# Reading an antibody interface on ribosomal protein uL29

The surface this antibody Fv covers is mostly helical, with a hydrophobic patch bordered by charged and polar side chains and by the start of the chain. It belongs to large ribosomal subunit protein uL29 from Chloroflexota.

Target sequence: MRVHDVRELNDDQLREELTKAYREYQNLRFRMTTNQLPDTNQPKLVRKSIARLKTIMRERGLDQ

Starting design: VH: EVQLVQSGAEVKKPGASVKVSCKASGYTSFIAYTHWVRQAPGQGLEWIGGIDRFRNRTIYRRKFQGRVTMTADTSTSTVYMELSSLRSEDTAVYYCARSFFGPVAYWGQGTLVTVSS VL: DVQVTQSPSSLSASVGDRVTITCRSSQSIDPDDDENSLSWYLHKPGKAPQLLIYEISTRESGVPDRFSGSGSGTDFTLTISSLQPEDFATYYCMQDYSSRLTFGQGTKVEIK

A model of the two together, with the target as the first chain:
Amino acid sequence: MRVHDVRELNDDQLREELTKAYREYQNLRFRMTTNQLPDTNQPKLVRKSIARLKTIMRERGLDQ
Amino acid sequence: EVQLVQSGAEVKKPGASVKVSCKASGYTSFIAYTHWVRQAPGQGLEWIGGIDRFRNRTIYRRKFQGRVTMTADTSTSTVYMELSSLRSEDTAVYYCARSFFGPVAYWGQGTLVTVSS
Amino acid sequence: DVQVTQSPSSLSASVGDRVTITCRSSQSIDPDDDENSLSWYLHKPGKAPQLLIYEISTRESGVPDRFSGSGSGTDFTLTISSLQPEDFATYYCMQDYSSRLTFGQGTKVEIK
Repeated sequence: MRVHDVRELNDDQLREELTKAYREYQNLRFRMTTNQLPDTNQPKLVRKSIARLKTIMRERGLDQ
Repeated sequence: EVQLVQSGAEVKKPGASVKVSCKASGYTSFIAYTHWVRQAPGQGLEWIGGIDRFRNRTIYRRKFQGRVTMTADTSTSTVYMELSSLRSEDTAVYYCARSFFGPVAYWGQGTLVTVSS
Repeated sequence: DVQVTQSPSSLSASVGDRVTITCRSSQSIDPDDDENSLSWYLHKPGKAPQLLIYEISTRESGVPDRFSGSGSGTDFTLTISSLQPEDFATYYCMQDYSSRLTFGQGTKVEIK
């Protein structure tokens, strides 16, 4: 997930994308904990993307 | 989980056009390119282009500029690739592929397009 | 435009062999650059390509530990530490530069 792509989201899209990414992250962690998903770097990839989304949210004053 | 389902095989004559669809299910992102990649018999993988449906952007490989059009229907989560002025060398399996938080990881099942006289 | 060259174009190997495939890009890849990445794919006839490695060295879900990716600058390597019967396929490196994809010409790994 590239930073310039995130910056092009409007405020509503940014909030919705972050919500979807959190949901996906929790789903991946649950599946790995229950051995339904083999050893993978997908949660790390999603976590990095969440961090980028949160950074742009903070810059816009949308978090909190 | 993301799944990509493509339309069925096509047989076309030289000079015709073909339009292949790619429907996505599962996780949907505002930040995703859908790419089209083909493989002709005995050849390698060849990128055709990509579309970002939410930013209304297309990027075509120069070789296909002027013959390819990619469009999206956001309401059905479907992307289309249309290739015009077909030649025998356009005979190939056409794949759609999609990114997931970075890498291009999800691929459709492929659509065989056969161009024969 | 980005150019990506694989070596070799084909190779013959036996089950259990160590296989090394190289990929060279005309453009240097910084692993911290989110505009530029290198991936490896496996492709068998009649099946969709399968992502093996992304971001040079990160293994995709479900990909066995015998697959590893490495490299820096313009030179990158896919290594199969002990070739298995299911690994006979064509392998592609791919560079994603700002949503423009460039595939190498492929390396066909055949049974000896």

Every structure and binding change here comes from computational prediction, with nothing measured in the lab. Binder residues carry the label VH or VL, and unlabelled residues are the target's. Numbering runs sequentially along each chain. Each variant is compared with the template, the best design so far.

## 1. VH phenylalanine 30 to leucine

VH Phe30 rests against Leu9, Gln13 and Glu16, with a backbone hydrogen bond to Glu17. Would this variant bind better or worse?

Prediction: About the same, so the template stays. The leucine cannot be placed reliably, but the ring seems dispensable.

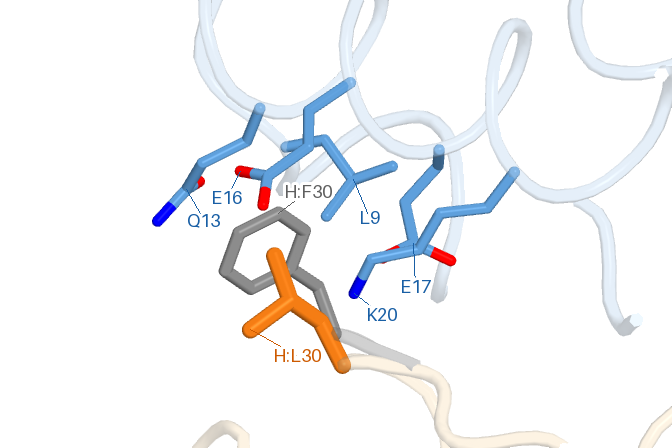
VH phenylalanine 30 (gray) to leucine (orange), with target Leu9, Gln13, Glu16 and Glu17 in blue. Here and below, any dashes link polar atoms that lie close in one sampled model; a bond that most other predictions lack is treated as absent in the text.

## 2. VH arginine 55 to leucine

VH Arg55, in CDR-H2, forms salt bridges with Asp5 and Glu8. How does a leucine variant compare?

Prediction: It binds more weakly than the template. Its pose is uncertain, but a neutral side chain cannot make those salt bridges, which probably accounts for the loss.

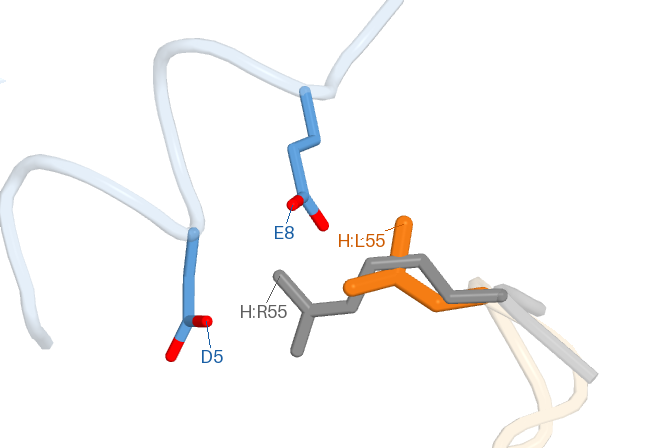
VH arginine 55 to leucine, overlaid on the template's pose, beside Asp5 and Glu8.

## 3. VH isoleucine 31 to phenylalanine

VH Ile31, in CDR-H1, nestles among Met1, Asp5, Val6 and Leu9. Tighter or looser with a ring here?

Prediction: Looser. No dependable pose emerges, though the ring may be too bulky for this spot.

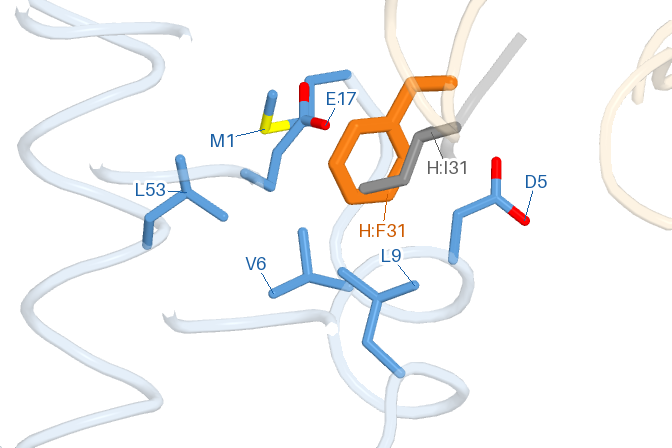
VH isoleucine 31 to phenylalanine, near Met1, Asp5, Val6 and Leu9.

## 4. VH isoleucine 31 to tryptophan, VL threonine 58 to leucine

VH Ile31 occupies that same niche, while VL Thr58 touches Asn41. Is binding increased, decreased or unchanged?

Prediction: Decreased. Neither new side chain is placed with confidence. Crowding would fit both aromatic swaps at VH 31, but the VL swap may contribute.

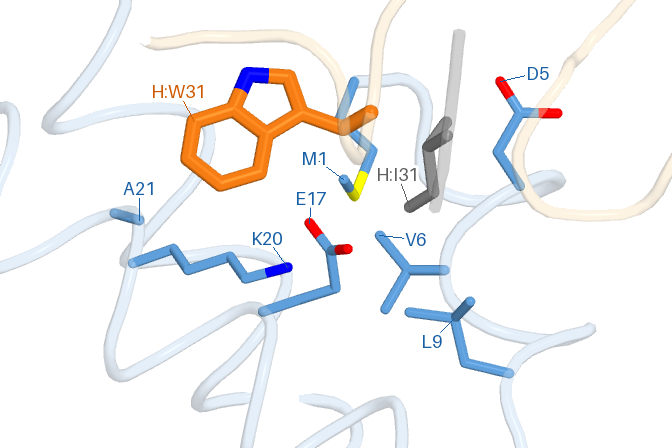
VH isoleucine 31 to tryptophan, near Met1, Val6 and Leu9.

## 5. VH phenylalanine 100 to tyrosine, VL glutamate 60 to glutamine

VH Phe100, in CDR-H3, lies against Glu24 and Val46, and VL Glu60 grazes Gln42. Do these swaps help or harm?

Prediction: They help, and both enter the template. VH Tyr100 keeps the packing, reaches Gln42 and hydrogen bonds to Glu24, while VL Gln60 hydrogen bonds to Asp39. The added hydroxyl, the removal of a negative charge near Asp39, or both could be responsible.

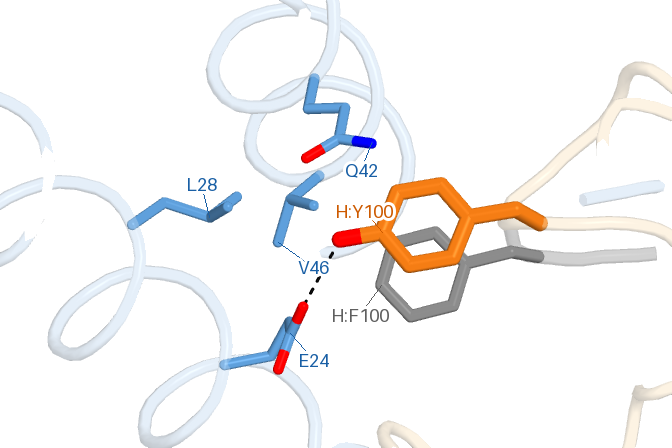
VH phenylalanine 100 to tyrosine, with Glu24, Gln42 and Val46.

## 6. VL serine 99 to histidine

VL Ser99, in CDR-L3, hydrogen bonds to Arg2. If you order this variant, should you expect better or worse binding?

Prediction: Far better, and it becomes the template. VL His99 lies against Arg2 and Asp5 and hydrogen bonds to Asp5. The larger polar ring probably covers this charged segment more fully, outweighing some lost hydrogen bonds nearby.

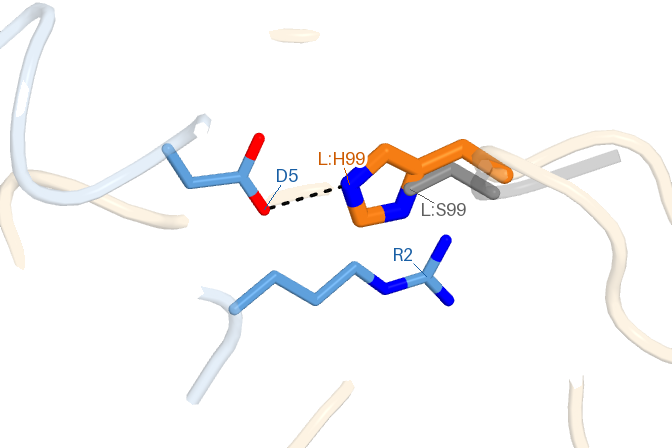
VL serine 99 to histidine, beside Arg2 and Asp5.

## 7. VL glutamate 35 to serine

VL Glu35, in CDR-L1, forms a salt bridge with Arg2. How does the serine variant bind?

Prediction: Much as the template does, so the swap is not kept. Serine only brushes Arg2, but VL Asp34 gains a backbone hydrogen bond to it, perhaps compensating.

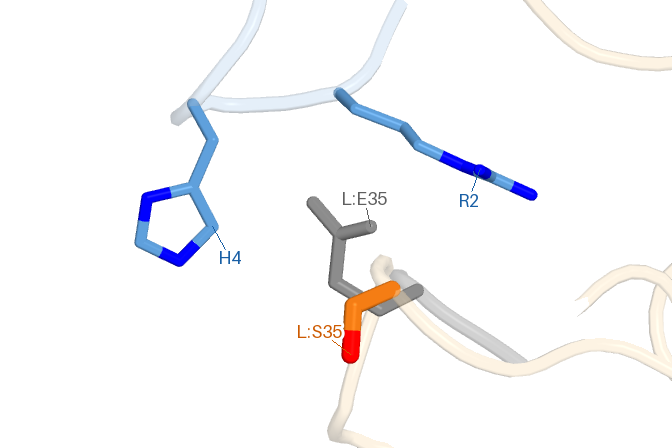
VL glutamate 35 to serine, near Arg2 and His4.

## 8. VH arginine 57 to histidine, VH phenylalanine 101 to tryptophan

VH Arg57 pairs with Glu8. VH Phe101 sits among Met1, Ala21, Glu24, Leu45, Val46 and Ser49, bonding backbone to backbone with Met1. Tighter or looser?

Prediction: Looser. Histidine loses the salt bridge. Tryptophan keeps the same neighbours but loses the backbone bond, and VH Pro103 and VL Tyr54 lose contact with Leu45. Either swap could be the cause.

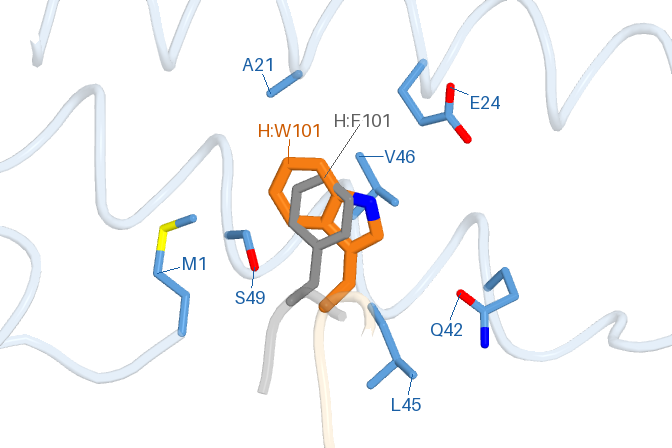
VH phenylalanine 101 to tryptophan, among Met1, Ala21, Leu45 and Val46.

## 9. VH phenylalanine 101 to methionine

VH Phe101 spans the hydrophobic patch from Met1 to Leu45. With this swap alone, is binding increased, decreased or unchanged?

Prediction: Decreased. Methionine keeps the backbone bond but no longer touches Glu24, Leu45 or Ser49. A slender, flexible chain apparently fills the patch less well than a flat ring.

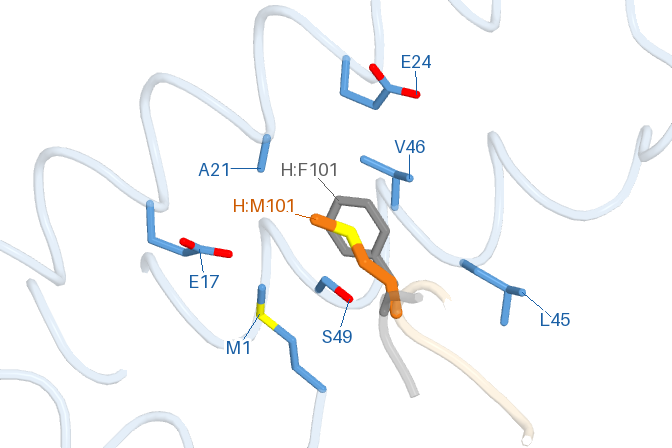
VH phenylalanine 101 to methionine, with Met1, Glu24, Leu45 and Ser49.

## 10. VH arginine 55 to lysine, VL histidine 99 to methionine

VH Arg55 bridges Asp5 and Glu8, while VL His99 contacts Arg2 and Asp5. Does this pair help or harm?

Prediction: It harms binding. Lysine touches Glu8 without either salt bridge, and methionine scarcely reaches Arg2. Both let go of Asp5, a plausible cause, though their shares cannot be separated.

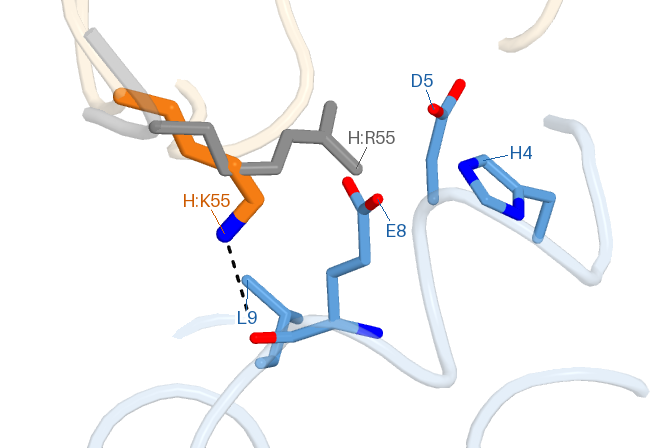
VH arginine 55 to lysine, near Asp5 and Glu8.

## 11. VH phenylalanine 54 to leucine, VH serine 99 to glutamate

Neither VH Phe54, in CDR-H2, nor VH Ser99, in CDR-H3, touches the target consistently. Would you expect better or worse binding?

Prediction: Better, and both swaps join the template. VH Leu54 meets Gln13, VH Glu99 skims Arg2, and VH Tyr100 gains a hydrogen bond to Gln42. Closer packing or attraction to Arg2 may explain the gain, but neither swap is tested alone.

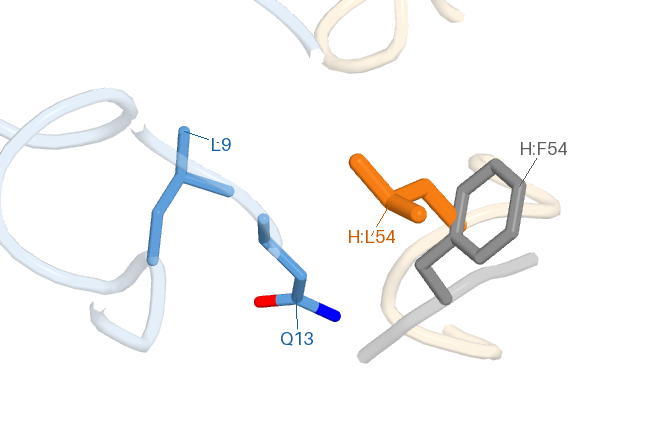
VH phenylalanine 54 to leucine, beside Leu9 and Gln13.

## 12. VH phenylalanine 101 to methionine, VH tyrosine 106 to asparagine

VH Phe101 fills the hydrophobic patch, and VH Tyr106 hydrogen bonds to Gln42. How does this variant compare with the template?

Prediction: It binds far more weakly. Methionine again misses Glu24 and Leu45, asparagine makes no lasting contact, and VH Tyr100 also loses Gln42. Releasing Gln42 probably compounds the poorer packing.

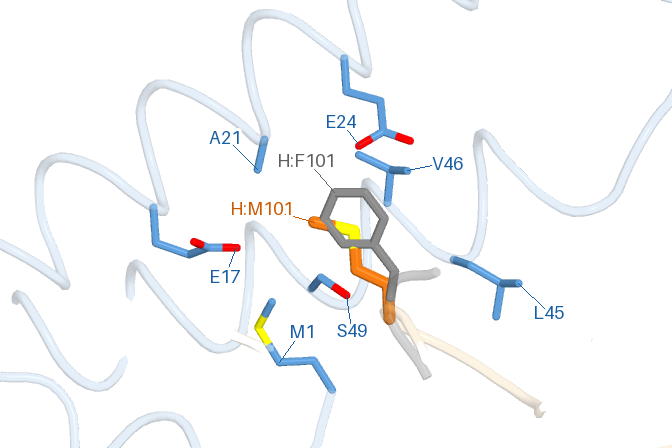
VH phenylalanine 101 to methionine, among Met1, Ala21, Leu45 and Val46.

## 13. VH tyrosine 100 to histidine, VL serine 61 to arginine

VH Tyr100 hydrogen bonds to Glu24 and Gln42 and leans on Val46. VL Ser61 hydrogen bonds to Asp39. Tighter or looser?

Prediction: Much looser. Histidine retains only Glu24. The new arginine touches Leu37 and Asp39 but sits near the positive Arg31, so lost contacts and repulsion may both matter.

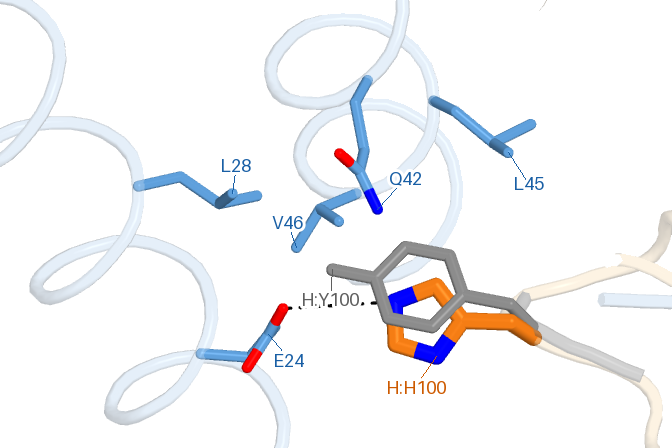
VH tyrosine 100 to histidine, with Glu24, Gln42 and Val46.

## 14. VH phenylalanine 30 to leucine

In the current template, VH Phe30 touches Glu17 and makes a backbone hydrogen bond to it. Is binding increased, decreased or unchanged in this setting?

Prediction: Essentially unchanged, and the template stands. Leucine contacts Gln13, Glu16 and Glu17 and keeps the backbone bond, which presumably needs no ring.

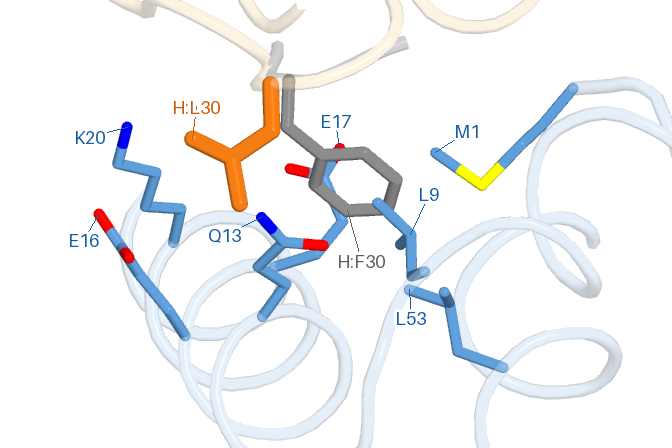
VH phenylalanine 30 to leucine, near Gln13, Glu16 and Glu17.

## 15. VH serine 29 to asparagine, VH phenylalanine 30 to methionine

VH Ser29 lightly touches Met1 and Glu17, and VH Phe30 rests on Glu17. Do these swaps help or harm?

Prediction: Neither, really, so they are left behind. Asparagine stays marginal, while methionine contacts Glu16, Glu17 and Lys20. The backbone bond again survives, which may explain the tolerance.

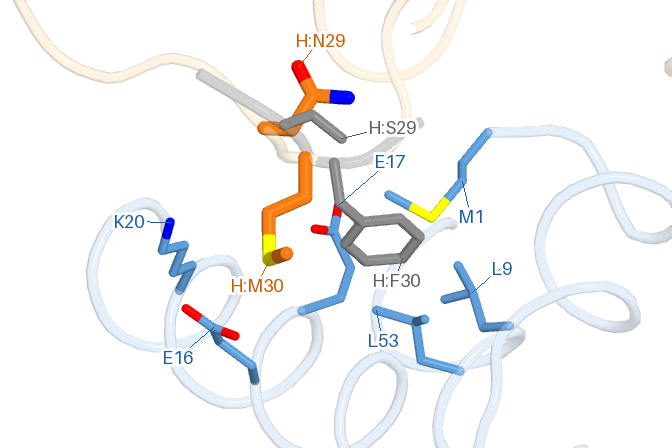
VH serine 29 to asparagine and VH phenylalanine 30 to methionine, near Met1, Glu16, Glu17 and Lys20.

## 16. VH proline 103 to arginine

VH Pro103, in CDR-H3, sits against Leu45. Would arginine bind better or worse?

Prediction: Worse. Arginine also touches Leu45, so the contacts do not explain the drop. Proline may help hold the loop's shape.

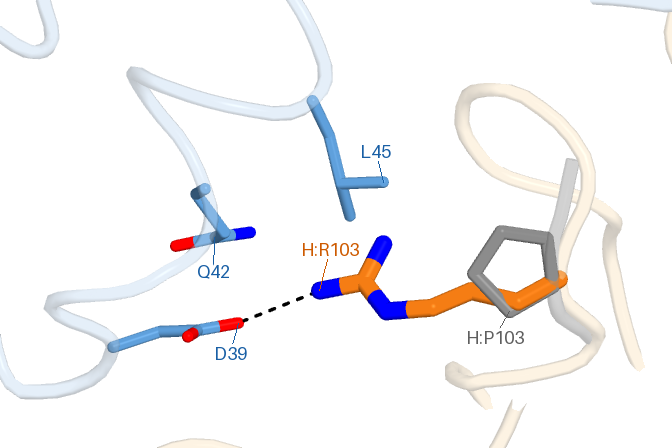
VH proline 103 to arginine, with Asp39, Gln42 and Leu45.

## What does this target want from a binder?

The best design is variant 11, predicted to bind far better than the start. It carries VH Leu54, VH Glu99, VH Tyr100, VL Gln60 and VL His99.

Final design: VH: EVQLVQSGAEVKKPGASVKVSCKASGYTSFIAYTHWVRQAPGQGLEWIGGIDRLRNRTIYRRKFQGRVTMTADTSTSTVYMELSSLRSEDTAVYYCAREYFGPVAYWGQGTLVTVSS VL: DVQVTQSPSSLSASVGDRVTITCRSSQSIDPDDDENSLSWYLHKPGKAPQLLIYEISTRQSGVPDRFSGSGSGTDFTLTISSLQPEDFATYYCMQDYSHRLTFGQGTKVEIK

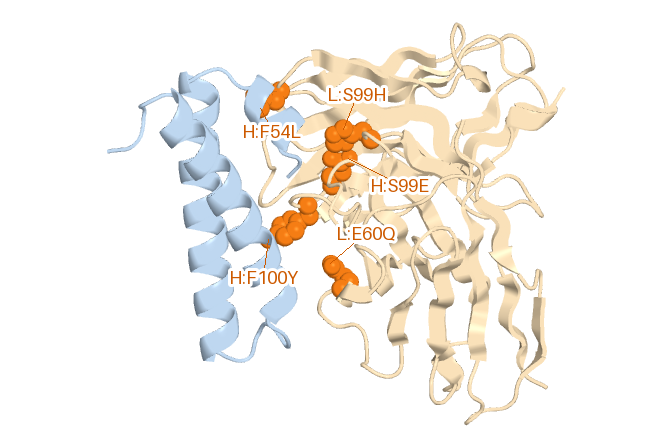
The final complex, with the target pale blue, the binder pale orange and side chains that differ from the start as orange spheres.

The predictions favor well-fitted hydrophobic side chains: phenylalanine at VH 101 against Met1, Ala21, Leu45 and Val46, proline at VH 103, and isoleucine at VH 31. Beside these, they favor tyrosines at VH 100 and VH 106 for hydrogen bonding around Glu24 and Gln42, although that evidence comes from paired swaps.

Near the target's N-terminus, they favor arginine at VH 55 for Asp5 and Glu8, and histidine at VL 99 for Arg2 and Asp5, the clearest gain from a single swap. VH 30 and VL 35 tolerate the replacements tried.

The predictions argue against aromatic bulk at VH 31, a larger or slimmer side chain at VH 101 and losing the salt bridges at VH 55. More tentatively, they also argue against giving up Gln42 or placing a positive charge beside Arg31.